A lone tryptophan sits on the helix that forms one side of this binding site, and a short stretch of strand forms the other. The target is a YlxR family protein from a Deltaproteobacteria bacterium, and the binder is a nanobody.

Target sequence: MRRPNDKPQRTCIGCMGRDSKEHMMRIAANGDTLMLDEEGRMPGRGAYLHYHNRCITSFSHNKARELRSLKRKISPDERRKLAEMIHAWLASSAALE

Starting nanobody: QVQLVESVGGLVQPGDSLRLSCAASGPGFGRYSMAWFRQVPGKEREFVSHITGEDITDYADSVEGRFTISRDSAKRTVYLQMNTLAPEDTAAYYCAAITLILLGPQRAELYRSWGQGTLVTVSS

Here is the predicted structure of the unmutated complex.
């Protein structure tokens, strides 16, 4: 039985460290489509990534051909595109607060 | 939550250009992916183009090179510049919004917010 108030822990797909999921962005799948799940409300499996540039860069250089938490194949080009989109999104979000 | 209002479409001749706009109200404009879809009666809504809050764009093969999507954050508006229009471009055009799509196919059922649609007719 889990203790009350324990914060859910997830593994970052960039640094492979465990952390509270509130410190990470959630990537969710709807069929073959991957989406950023800002509110954490999309059903199904999620992948988690720290908001840090270091973690995003590590994710983009990972050689694994699958996002295992999502059971989805991913090519090196797709990892790079994902990282670019996430970097751009973070830059826009930082300007907002 | 986000509300979308498309500009008035129009009746044009083949080869003409037309620019559609979609005004968005509500919080978080810069965080949404905005898209244009179109629908011919009796068919499913077809993806036309999308743009992220970071100005990353994508186009359906049928319009690439002829259509350009853009946005103006100050006016909270997304545009679709349609050049070299042909009769097969005749459709109701819909603006749509969703949180950021990262990879994969652009399907209408993924989008949560929709405008009312605007008719574009290219005479044959």
């Amino acid at each position: 039985m889990r203790r009350p108030n324990d914060k859910p822990q997830r593994t970052c797909i960039g640094c492979m460290g465990r952390d509270s999921k509130e410190h990470m962005m959630r990537i969710a799948a709807n069929g073959d489509t991957l989406m950023l799940d800002e509110e954490g409300r999309m059903p199904g499996r999620g992948a988690y990534l720290h908001y840090h540039n270091r973690c995003i860069t590590s994710f983009s250089h990972n050689k694994a051909r699958e996002l295992r938490s999502l059971k989805r194949k991913i090519s090196p080009d797709e990892r790079r595109k994902l990282a670019e989109m996430i970097h751009a999104w973070l830059a826009s979000s930082a300007a907002l607060e | 939550q986000v509300q979308l209002v498309e500009s008035v479409g129009g009746l044009v001749q083949p080869g003409d250009s037309l620019r559609l706009s979609c005004a968005a109200s509500g919080p978080g404009f810069g965080r949404y992916s905005m898209a244009w879809f179109r629908q011919v009666p009796g068919k499913e809504r077809e993806f036309v183009s999308h743009i992220t809050g970071e100005d990353i764009t994508d186009y359906a093969d049928s319009v690439e090179g002829r259509f350009t999507i853009s946005r103006d954050s100050a006016k909270r508006t997304v545009y679709l510049q349609m050049n070299t229009l042909a009769p097969e471009d005749t459709a109701a055009y819909y603006c749509a919004a969703i949180t950021l799509i990262l990879l994969g196919p652009q399907r209408a059922e993924l989008y949560r917010s929709w405008g009312q649609g605007t008719l574009v007719t290219v005479s044959s």

Residues are numbered sequentially along each chain, not by an antibody scheme. Every structure and outcome here is a computer prediction, and none is a laboratory measurement.

At the start, the binder's CDR3 loop lies along the target strand. Its Leu102 rests on target Met35, and its Leu103 pairs backbones with Leu34 while reaching across to the helix. From CDR2, Glu54 and Ile56 meet the helix at Ala88 and Met85, and Arg31 in CDR1 forms a salt bridge with target Glu38. Mutations are always in the binder, and the contact partners named for them belong to the target.

Trial 1 changes Gly104 to Ile and Pro105 to Gly in CDR3. The glycine grazes Asp32 and Thr33, while the proline rests on Asp32 and hydrogen-bonds to Thr33 through its backbone. For this variant, predicted binding deteriorates. No reliable pose emerges. Glycine permits unusual backbone angles and proline restricts them, so these replacements may disturb the loop's shape.

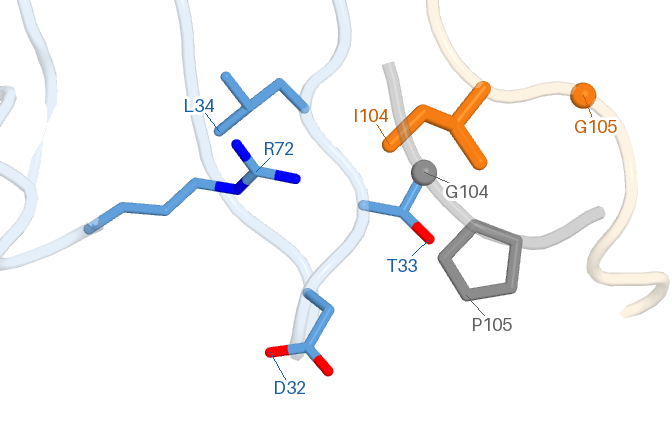
Gly104 to Ile and Pro105 to Gly, laid onto the earlier pose near target Asp32 and Thr33, with old side chains gray, new ones orange and target residues blue. The close-ups each come from a single predicted structure, whose polar contacts are dashed; only those that persist from model to model count as bonds in the text.

Trial 2 changes Thr52 to Arg in CDR2 and Leu103 to Lys. Thr52 only brushes Met85, while Leu103 nestles against Leu34, Glu78, Lys81 and Leu82. This variant is predicted to bind less tightly than the best design so far, still the starting one. It cannot be placed with confidence, perhaps because both mutations bring charge to largely greasy surfaces.

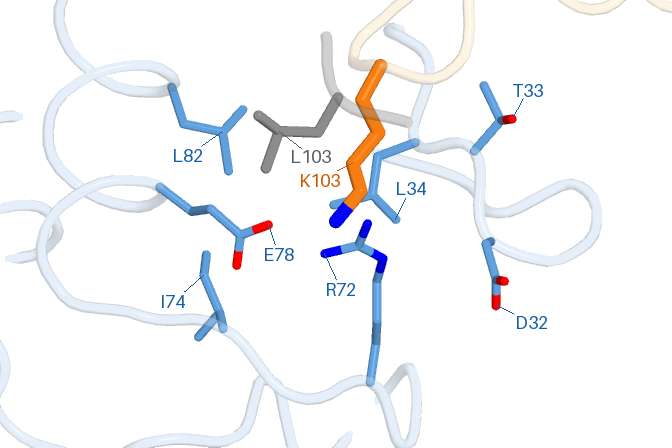
Leu103 to Lys, laid onto the earlier pose near target Leu34, Glu78 and Leu82.

Trial 3 changes Leu103 to Val and Pro105 to Lys, altering the leucine between strand and helix and the proline on Asp32. The modelled association with the target is weaker, and the pose is again uncertain. Valine may be too short to span the gap, or the loop may miss its rigid proline.

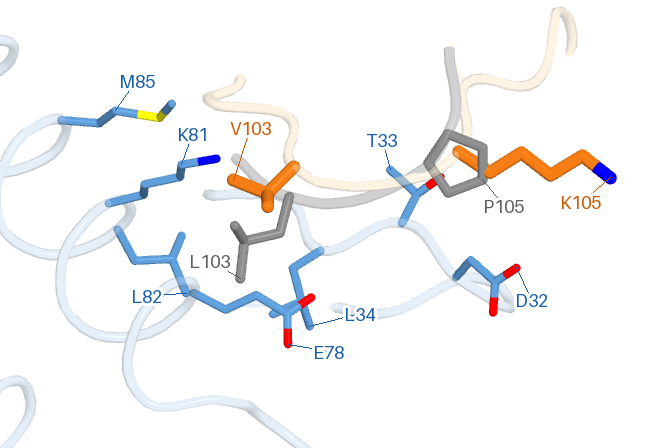
Leu103 to Val and Pro105 to Lys, with target Asp32, Leu34, Lys81 and Leu82.

Trial 4 changes Thr52 to Tyr and, in CDR3, Ile98 to Thr. Thr52 skims Met85, and Ile98 has no lasting contact. Judged against the starting design, the pair greatly improves predicted binding, and both mutations are carried forward. Tyr52 lies against Met85 and Ala88, while Thr98 makes no stable contact. Binder Thr57 gains a backbone hydrogen bond to Lys81, and Asp58 a salt bridge to the same lysine. The contacts of binder Arg31 with Glu38, Glu54 with Ala88 and Leu110 with Asn30 disappear. A broad ring plausibly covers this nonpolar patch of helix better than threonine, though Thr98 could contribute indirectly.

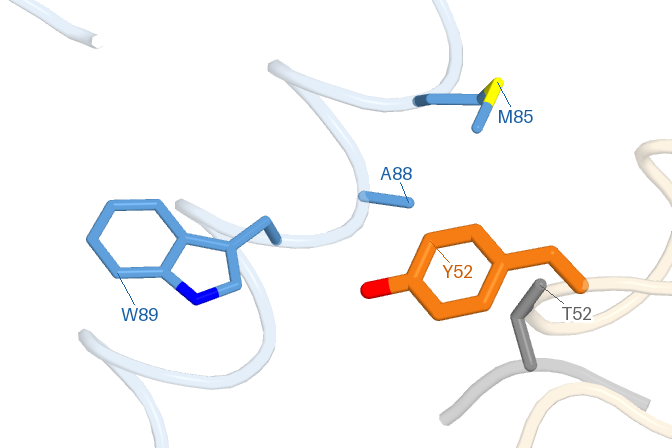
Thr52 to Tyr beside target Met85, Ala88 and Trp89.

Trial 5 changes Tyr52 to Phe and Ile56 to Val. The tyrosine covers Met85 and Ala88, and the isoleucine now leans on Glu84 and Met85. Binding is expected to worsen. Both new residues keep the same partners, so the contacts do not explain the loss. The missing hydroxyl or the smaller side chain at 56 might matter.

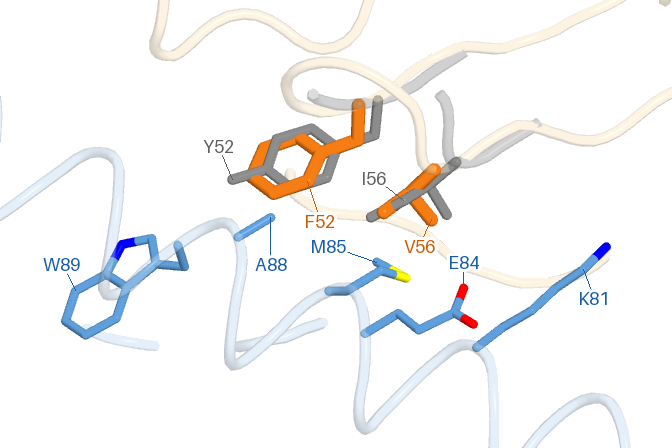
Ile56 to Val and Tyr52 to Phe beside target Glu84, Met85 and Ala88.

Trial 6 returns Tyr52 to Thr and changes Leu110 to Val in CDR3. Tyr52 sits on Met85 and Ala88, whereas Leu110 only skirts Thr33 and Met35. This variant is predicted to hold the target less tightly than the best design so far. The pose shifts, and Val110 settles against Asn30, Thr33 and Met35. Thr52 hardly reaches Met85, however, and binder Thr57 and Asp58 release Lys81. This supports the idea that the ring helps seat CDR2 on the helix.

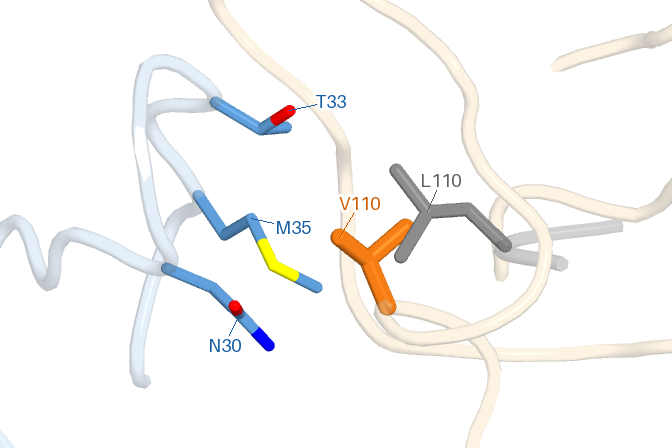
Leu110 to Val beside target Asn30, Thr33 and Met35.

Trial 7 changes Ile56 to Met and Asp58 to Trp. Ile56 contacts Glu84 and Met85, and Asp58 pairs its charge with Lys81. The computed interaction is much weaker. Met56 keeps those partners, and both new side chains press on Lys81, but the salt bridge is gone. So are the hydrogen bonds from binder Thr57 to Lys81 and from Arg107 to Thr33. Added bulk may be unseating CDR2.

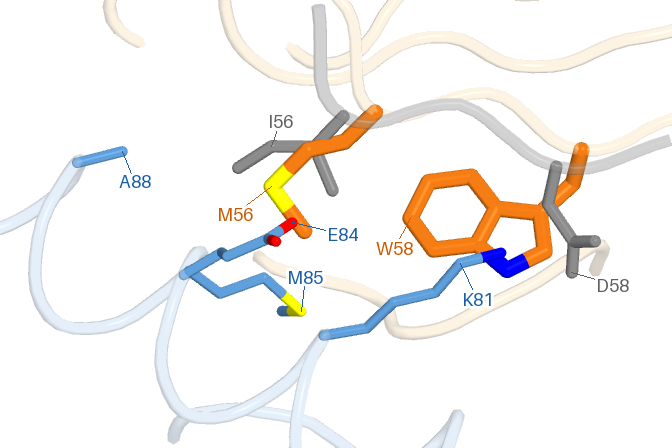
Ile56 to Met and Asp58 to Trp beside target Lys81, Glu84 and Met85.

Trial 8 changes Arg31 to Asn and Leu103 to Tyr. Arg31 now lies on Leu96, and Leu103 includes Met85 among its neighbors. Against the best design so far, the pair sharply diminishes predicted binding. Asn31 hydrogen-bonds to Ser92. Tyr103 preserves the backbone pairing but loses Leu82, and binder Asp58 loses its salt bridge. A rigid ring may fit poorly between strand and helix, although the change at 31 could share the blame.

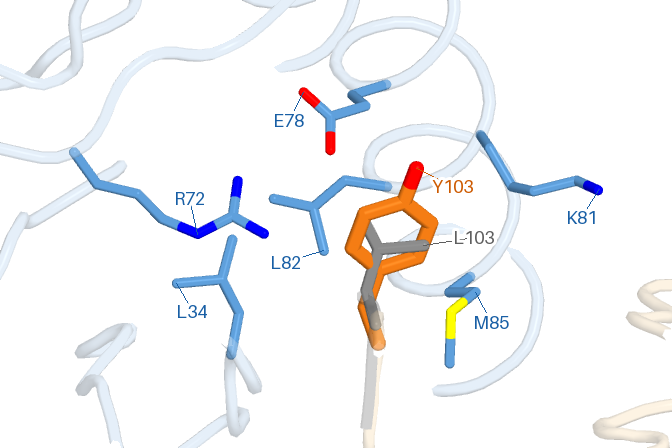
Leu103 to Tyr among target Leu34, Glu78, Lys81, Leu82 and Met85.

Trial 9 changes Ile56 to Leu and Leu110 to Pro. Ile56 rests on Glu84 and Met85, and Leu110 lightly meets Thr33 and Met35. Predicted binding falls steeply. Leu56 retains its partners, while Pro110 leaves the target. Binder Thr57 loses its bond to Lys81, and Arg107 its bonds to Asn30 and Thr33. Proline may distort CDR3, and leucine's different branching may nudge CDR2.

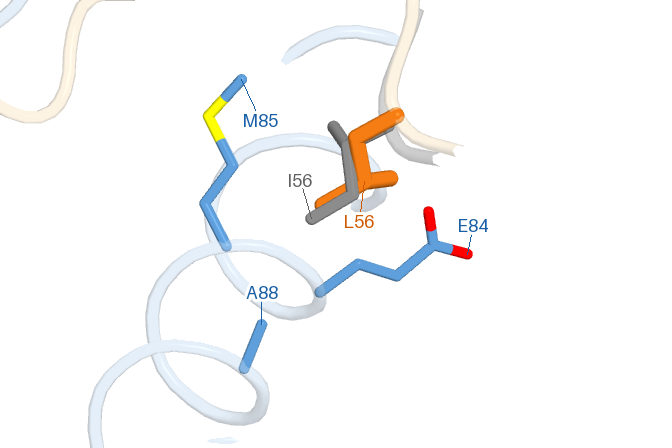
Ile56 to Leu beside target Glu84, Met85 and Ala88.

Trial 10 changes Leu102 to Gly and Leu103 to Arg. Leu102 covers Thr33 and Met35, and Leu103 bridges strand and helix. The variant is expected to bind far less tightly, and no dependable pose is found. Removing one hydrophobic side chain and charging the next probably strips CDR3 of much of its grip.

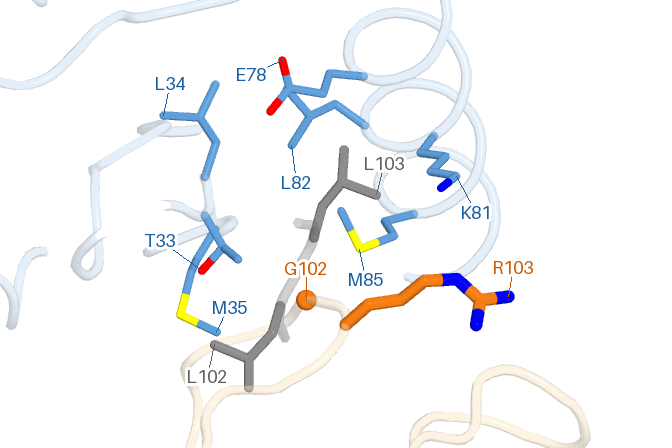
Leu103 to Arg and Leu102 to Gly, with target Leu34, Met35 and Leu82.

Trial 11 changes Tyr52 to Glu and Arg107 to Tyr. Tyr52 lies over Met85 and Ala88, and Arg107 in CDR3 hydrogen-bonds to Asn30 and Thr33. The modelled hold on the target is much weaker. Glu52 only grazes Met85, and Tyr107 only grazes Thr33. As with threonine at 52, binder Thr57 and Asp58 let go of Lys81. A carboxylate seems a poor substitute for a ring on this nonpolar patch.

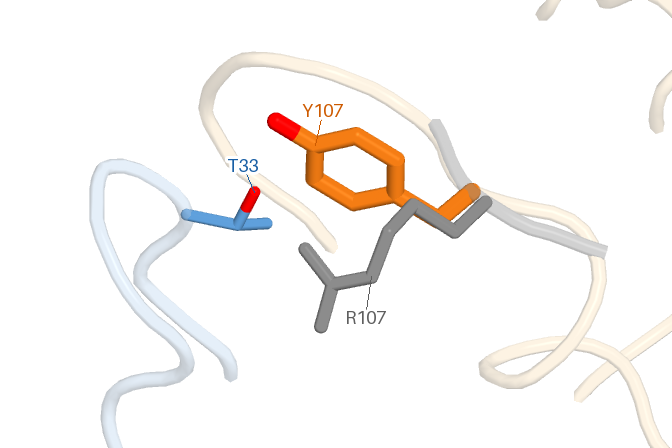
Arg107 to Tyr near target Thr33, with the old binder laid onto the new pose.

Trial 12 changes Tyr52 to Phe, at the Met85 and Ala88 patch, and Leu110 to His, at the fringe of Thr33 and Met35. Relative to the best design so far, the pair reduces predicted binding. Phe52 keeps only Met85, and His110 meets Thr33. Binder Leu103 stops packing against Leu34, and Arg107 loses Thr33. Both Phe52 variants fare worse, hinting that the hydroxyl matters, but each carries a second mutation.

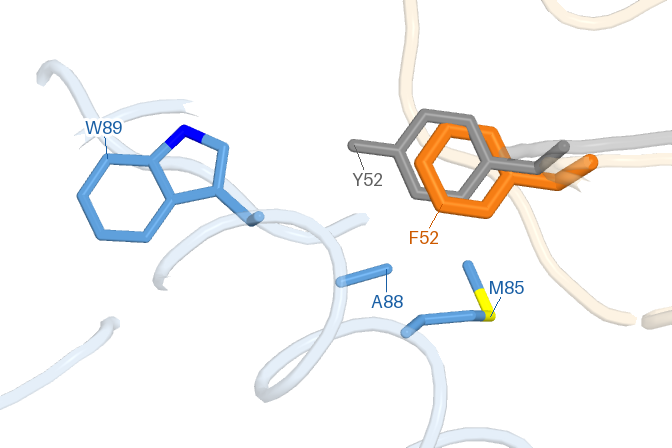
Tyr52 to Phe beside target Met85, Ala88 and Trp89.

Trial 13 changes Leu102 to Ile and Arg107 to Ser. The leucine rests on Thr33 and Met35, and the arginine bonds to Asn30 and Thr33. Predicted binding stays about the same, and neither mutation is kept. Ile102 lightly touches Thr33, Leu34, Met35 and Met85, Ser107 has no lasting partner, and binder Asp58 loses its salt bridge. These polar links appear dispensable, perhaps because water competes for them.

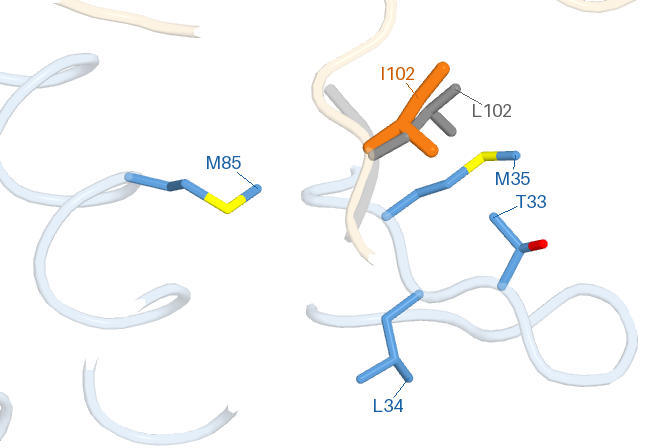
Leu102 to Ile beside target Thr33, Leu34, Met35 and Met85.

Trial 14 changes Ile56 to Ser and Ile101 to Leu. Ile56 contacts Glu84 and Met85. Ile101, in CDR3, pairs backbones with Leu36 and tucks against Leu36 and Trp89. This variant is predicted to bind much less tightly. Leu101 keeps its contacts and adds Met85, but Ser56 leaves the helix and binder Thr57 loses Lys81. Serine is probably too small and polar to stand in for isoleucine.

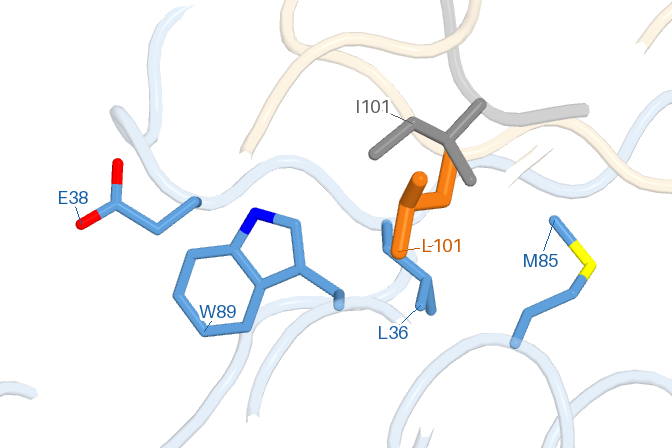
Ile101 to Leu among target Leu36, Met85 and Trp89.

Trial 15 changes Thr57 to Gln and Arg107 to Leu. Thr57 bonds to Lys81 through its backbone, and Arg107 to Asn30 and Thr33. The computed interaction is weaker than in the best design so far. Gln57 keeps the backbone bond, while Leu107 finds no stable contact. Since the Ser107 variant also lacks the arginine's bonds at no apparent cost, lost contacts alone do not explain this result.

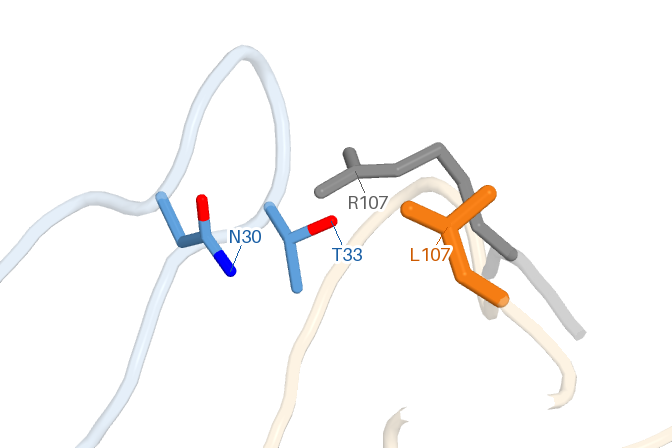
Arg107 to Leu near target Asn30 and Thr33.

Trial 16 changes Ile56 to Tyr and Ile101 to Leu, replacing the residues on Glu84 and Met85 and on Leu36 and Trp89. Together they greatly diminish predicted binding. Tyr56 meets Lys81 and Met85, while binder Tyr52 loses Met85, and Thr57 and Asp58 lose Lys81. The new ring may crowd its neighbors. Leu101 again adds Met85, but it appears in two poor variants and may itself be costly.

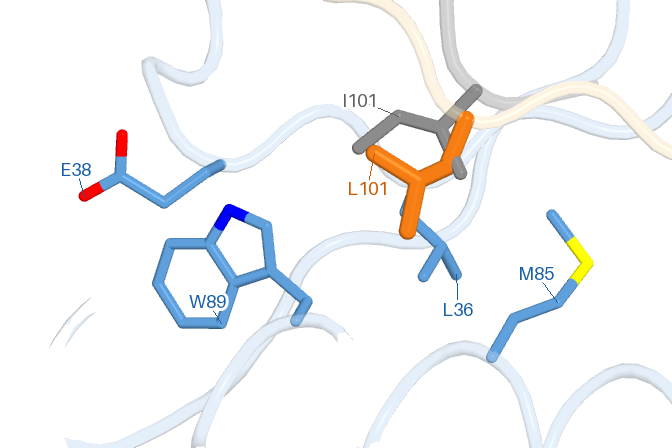
Ile101 to Leu with target Leu36, Glu38, Met85 and Trp89.

Trial 17 changes Leu103 to Met and Leu110 to Phe. Leu103 fills the space between Leu34 and the helix, and Leu110 brushes Thr33 and Met35. Binding is expected to remain about unchanged, and the pair is not kept. Met103 reproduces all the leucine's contacts, as a flexible hydrophobic chain of similar size can. Phe110 lies against Asn30, Thr33 and Met35, while binder Asp58 loses Lys81 and Arg107 loses Thr33, so gains and losses may cancel.

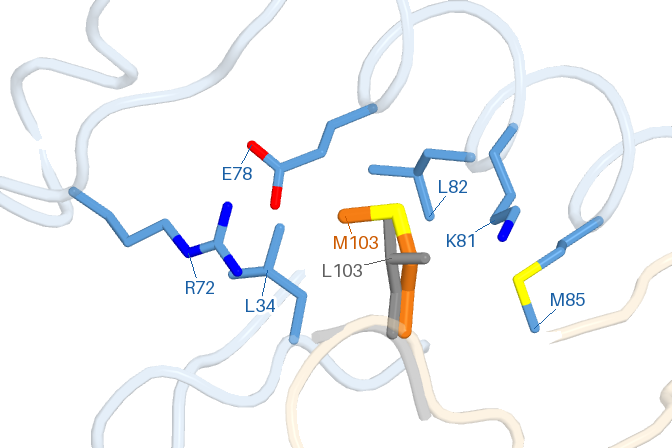
Leu103 to Met among target Leu34, Glu78, Lys81, Leu82 and Met85.

Trial 18 changes Leu100 to Arg and Ile101 to Val in CDR3. Leu100 just reaches Met35, and Ile101 sits against Leu36 and Trp89. This variant is predicted to bind more tightly than the best design so far, and both mutations are kept. Arg100 still only grazes Met35. Val101 keeps the backbone pairing and its partners and adds Met85, while binder Tyr52 gains Trp89 and Asp58 loses its salt bridge. The Met85 and Trp89 gains also occur in poorer variants, so they cannot be the whole explanation. Valine's compact, strand-favoring shape may help, or arginine may suit the nearby acidic residues of the target.

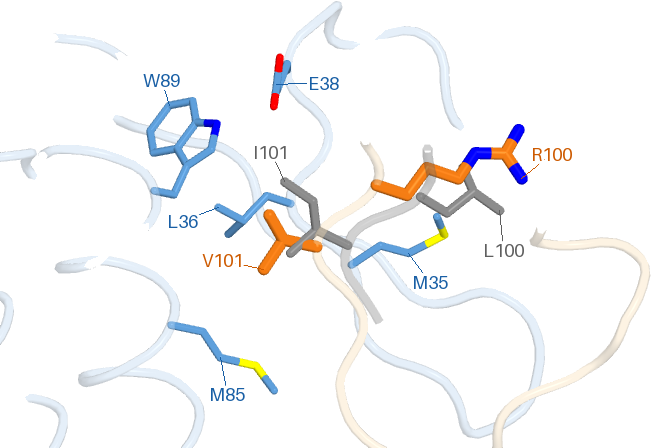
Ile101 to Val and Leu100 to Arg near target Met35, Leu36, Met85 and Trp89.

That variant is the best overall, with a confidently modelled interface and far better predicted binding than the start. It carries Thr52 to Tyr, Ile98 to Thr, Leu100 to Arg and Ile101 to Val.

Final nanobody: QVQLVESVGGLVQPGDSLRLSCAASGPGFGRYSMAWFRQVPGKEREFVSHIYGEDITDYADSVEGRFTISRDSAKRTVYLQMNTLAPEDTAAYYCAATTRVLLGPQRAELYRSWGQGTLVTVSS

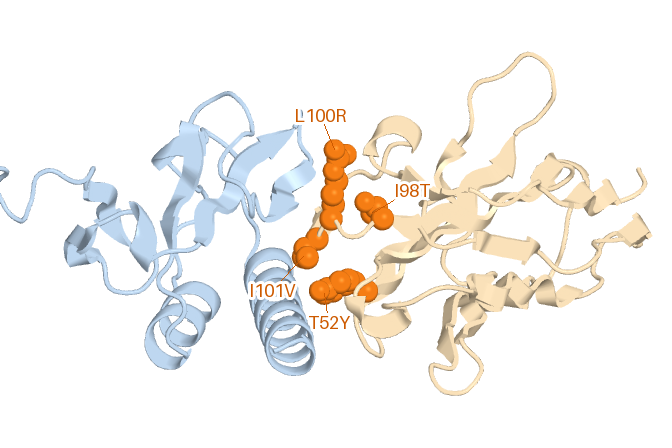
The whole final complex, with the target pale blue, the binder pale orange and side chains that differ from the start as orange spheres.

The predictions favor a binder that pairs its backbone with target Leu34 and Leu36 and covers the nonpolar face of the helix around Met85, Ala88 and Trp89. In CDR3, that means a compact, branched residue such as valine at 101, leucine or isoleucine at 102, and leucine or methionine at 103, with Gly104 and Pro105 left in place. In CDR2, they favor tyrosine at 52 and isoleucine at 56, with the backbone at 57 bonded to target Lys81. The binder's Asp58 salt bridge and Arg107 hydrogen bonds look less essential, and extra contacts at 110 bring no evident gain.

They disfavor charge at binder positions 52 and 103, a ring or a shortened chain at 103, glycine at 102, proline at 110 and every replacement tried at 56. Because all the mutations come in pairs, each of these preferences is an inference from patterns across the trials.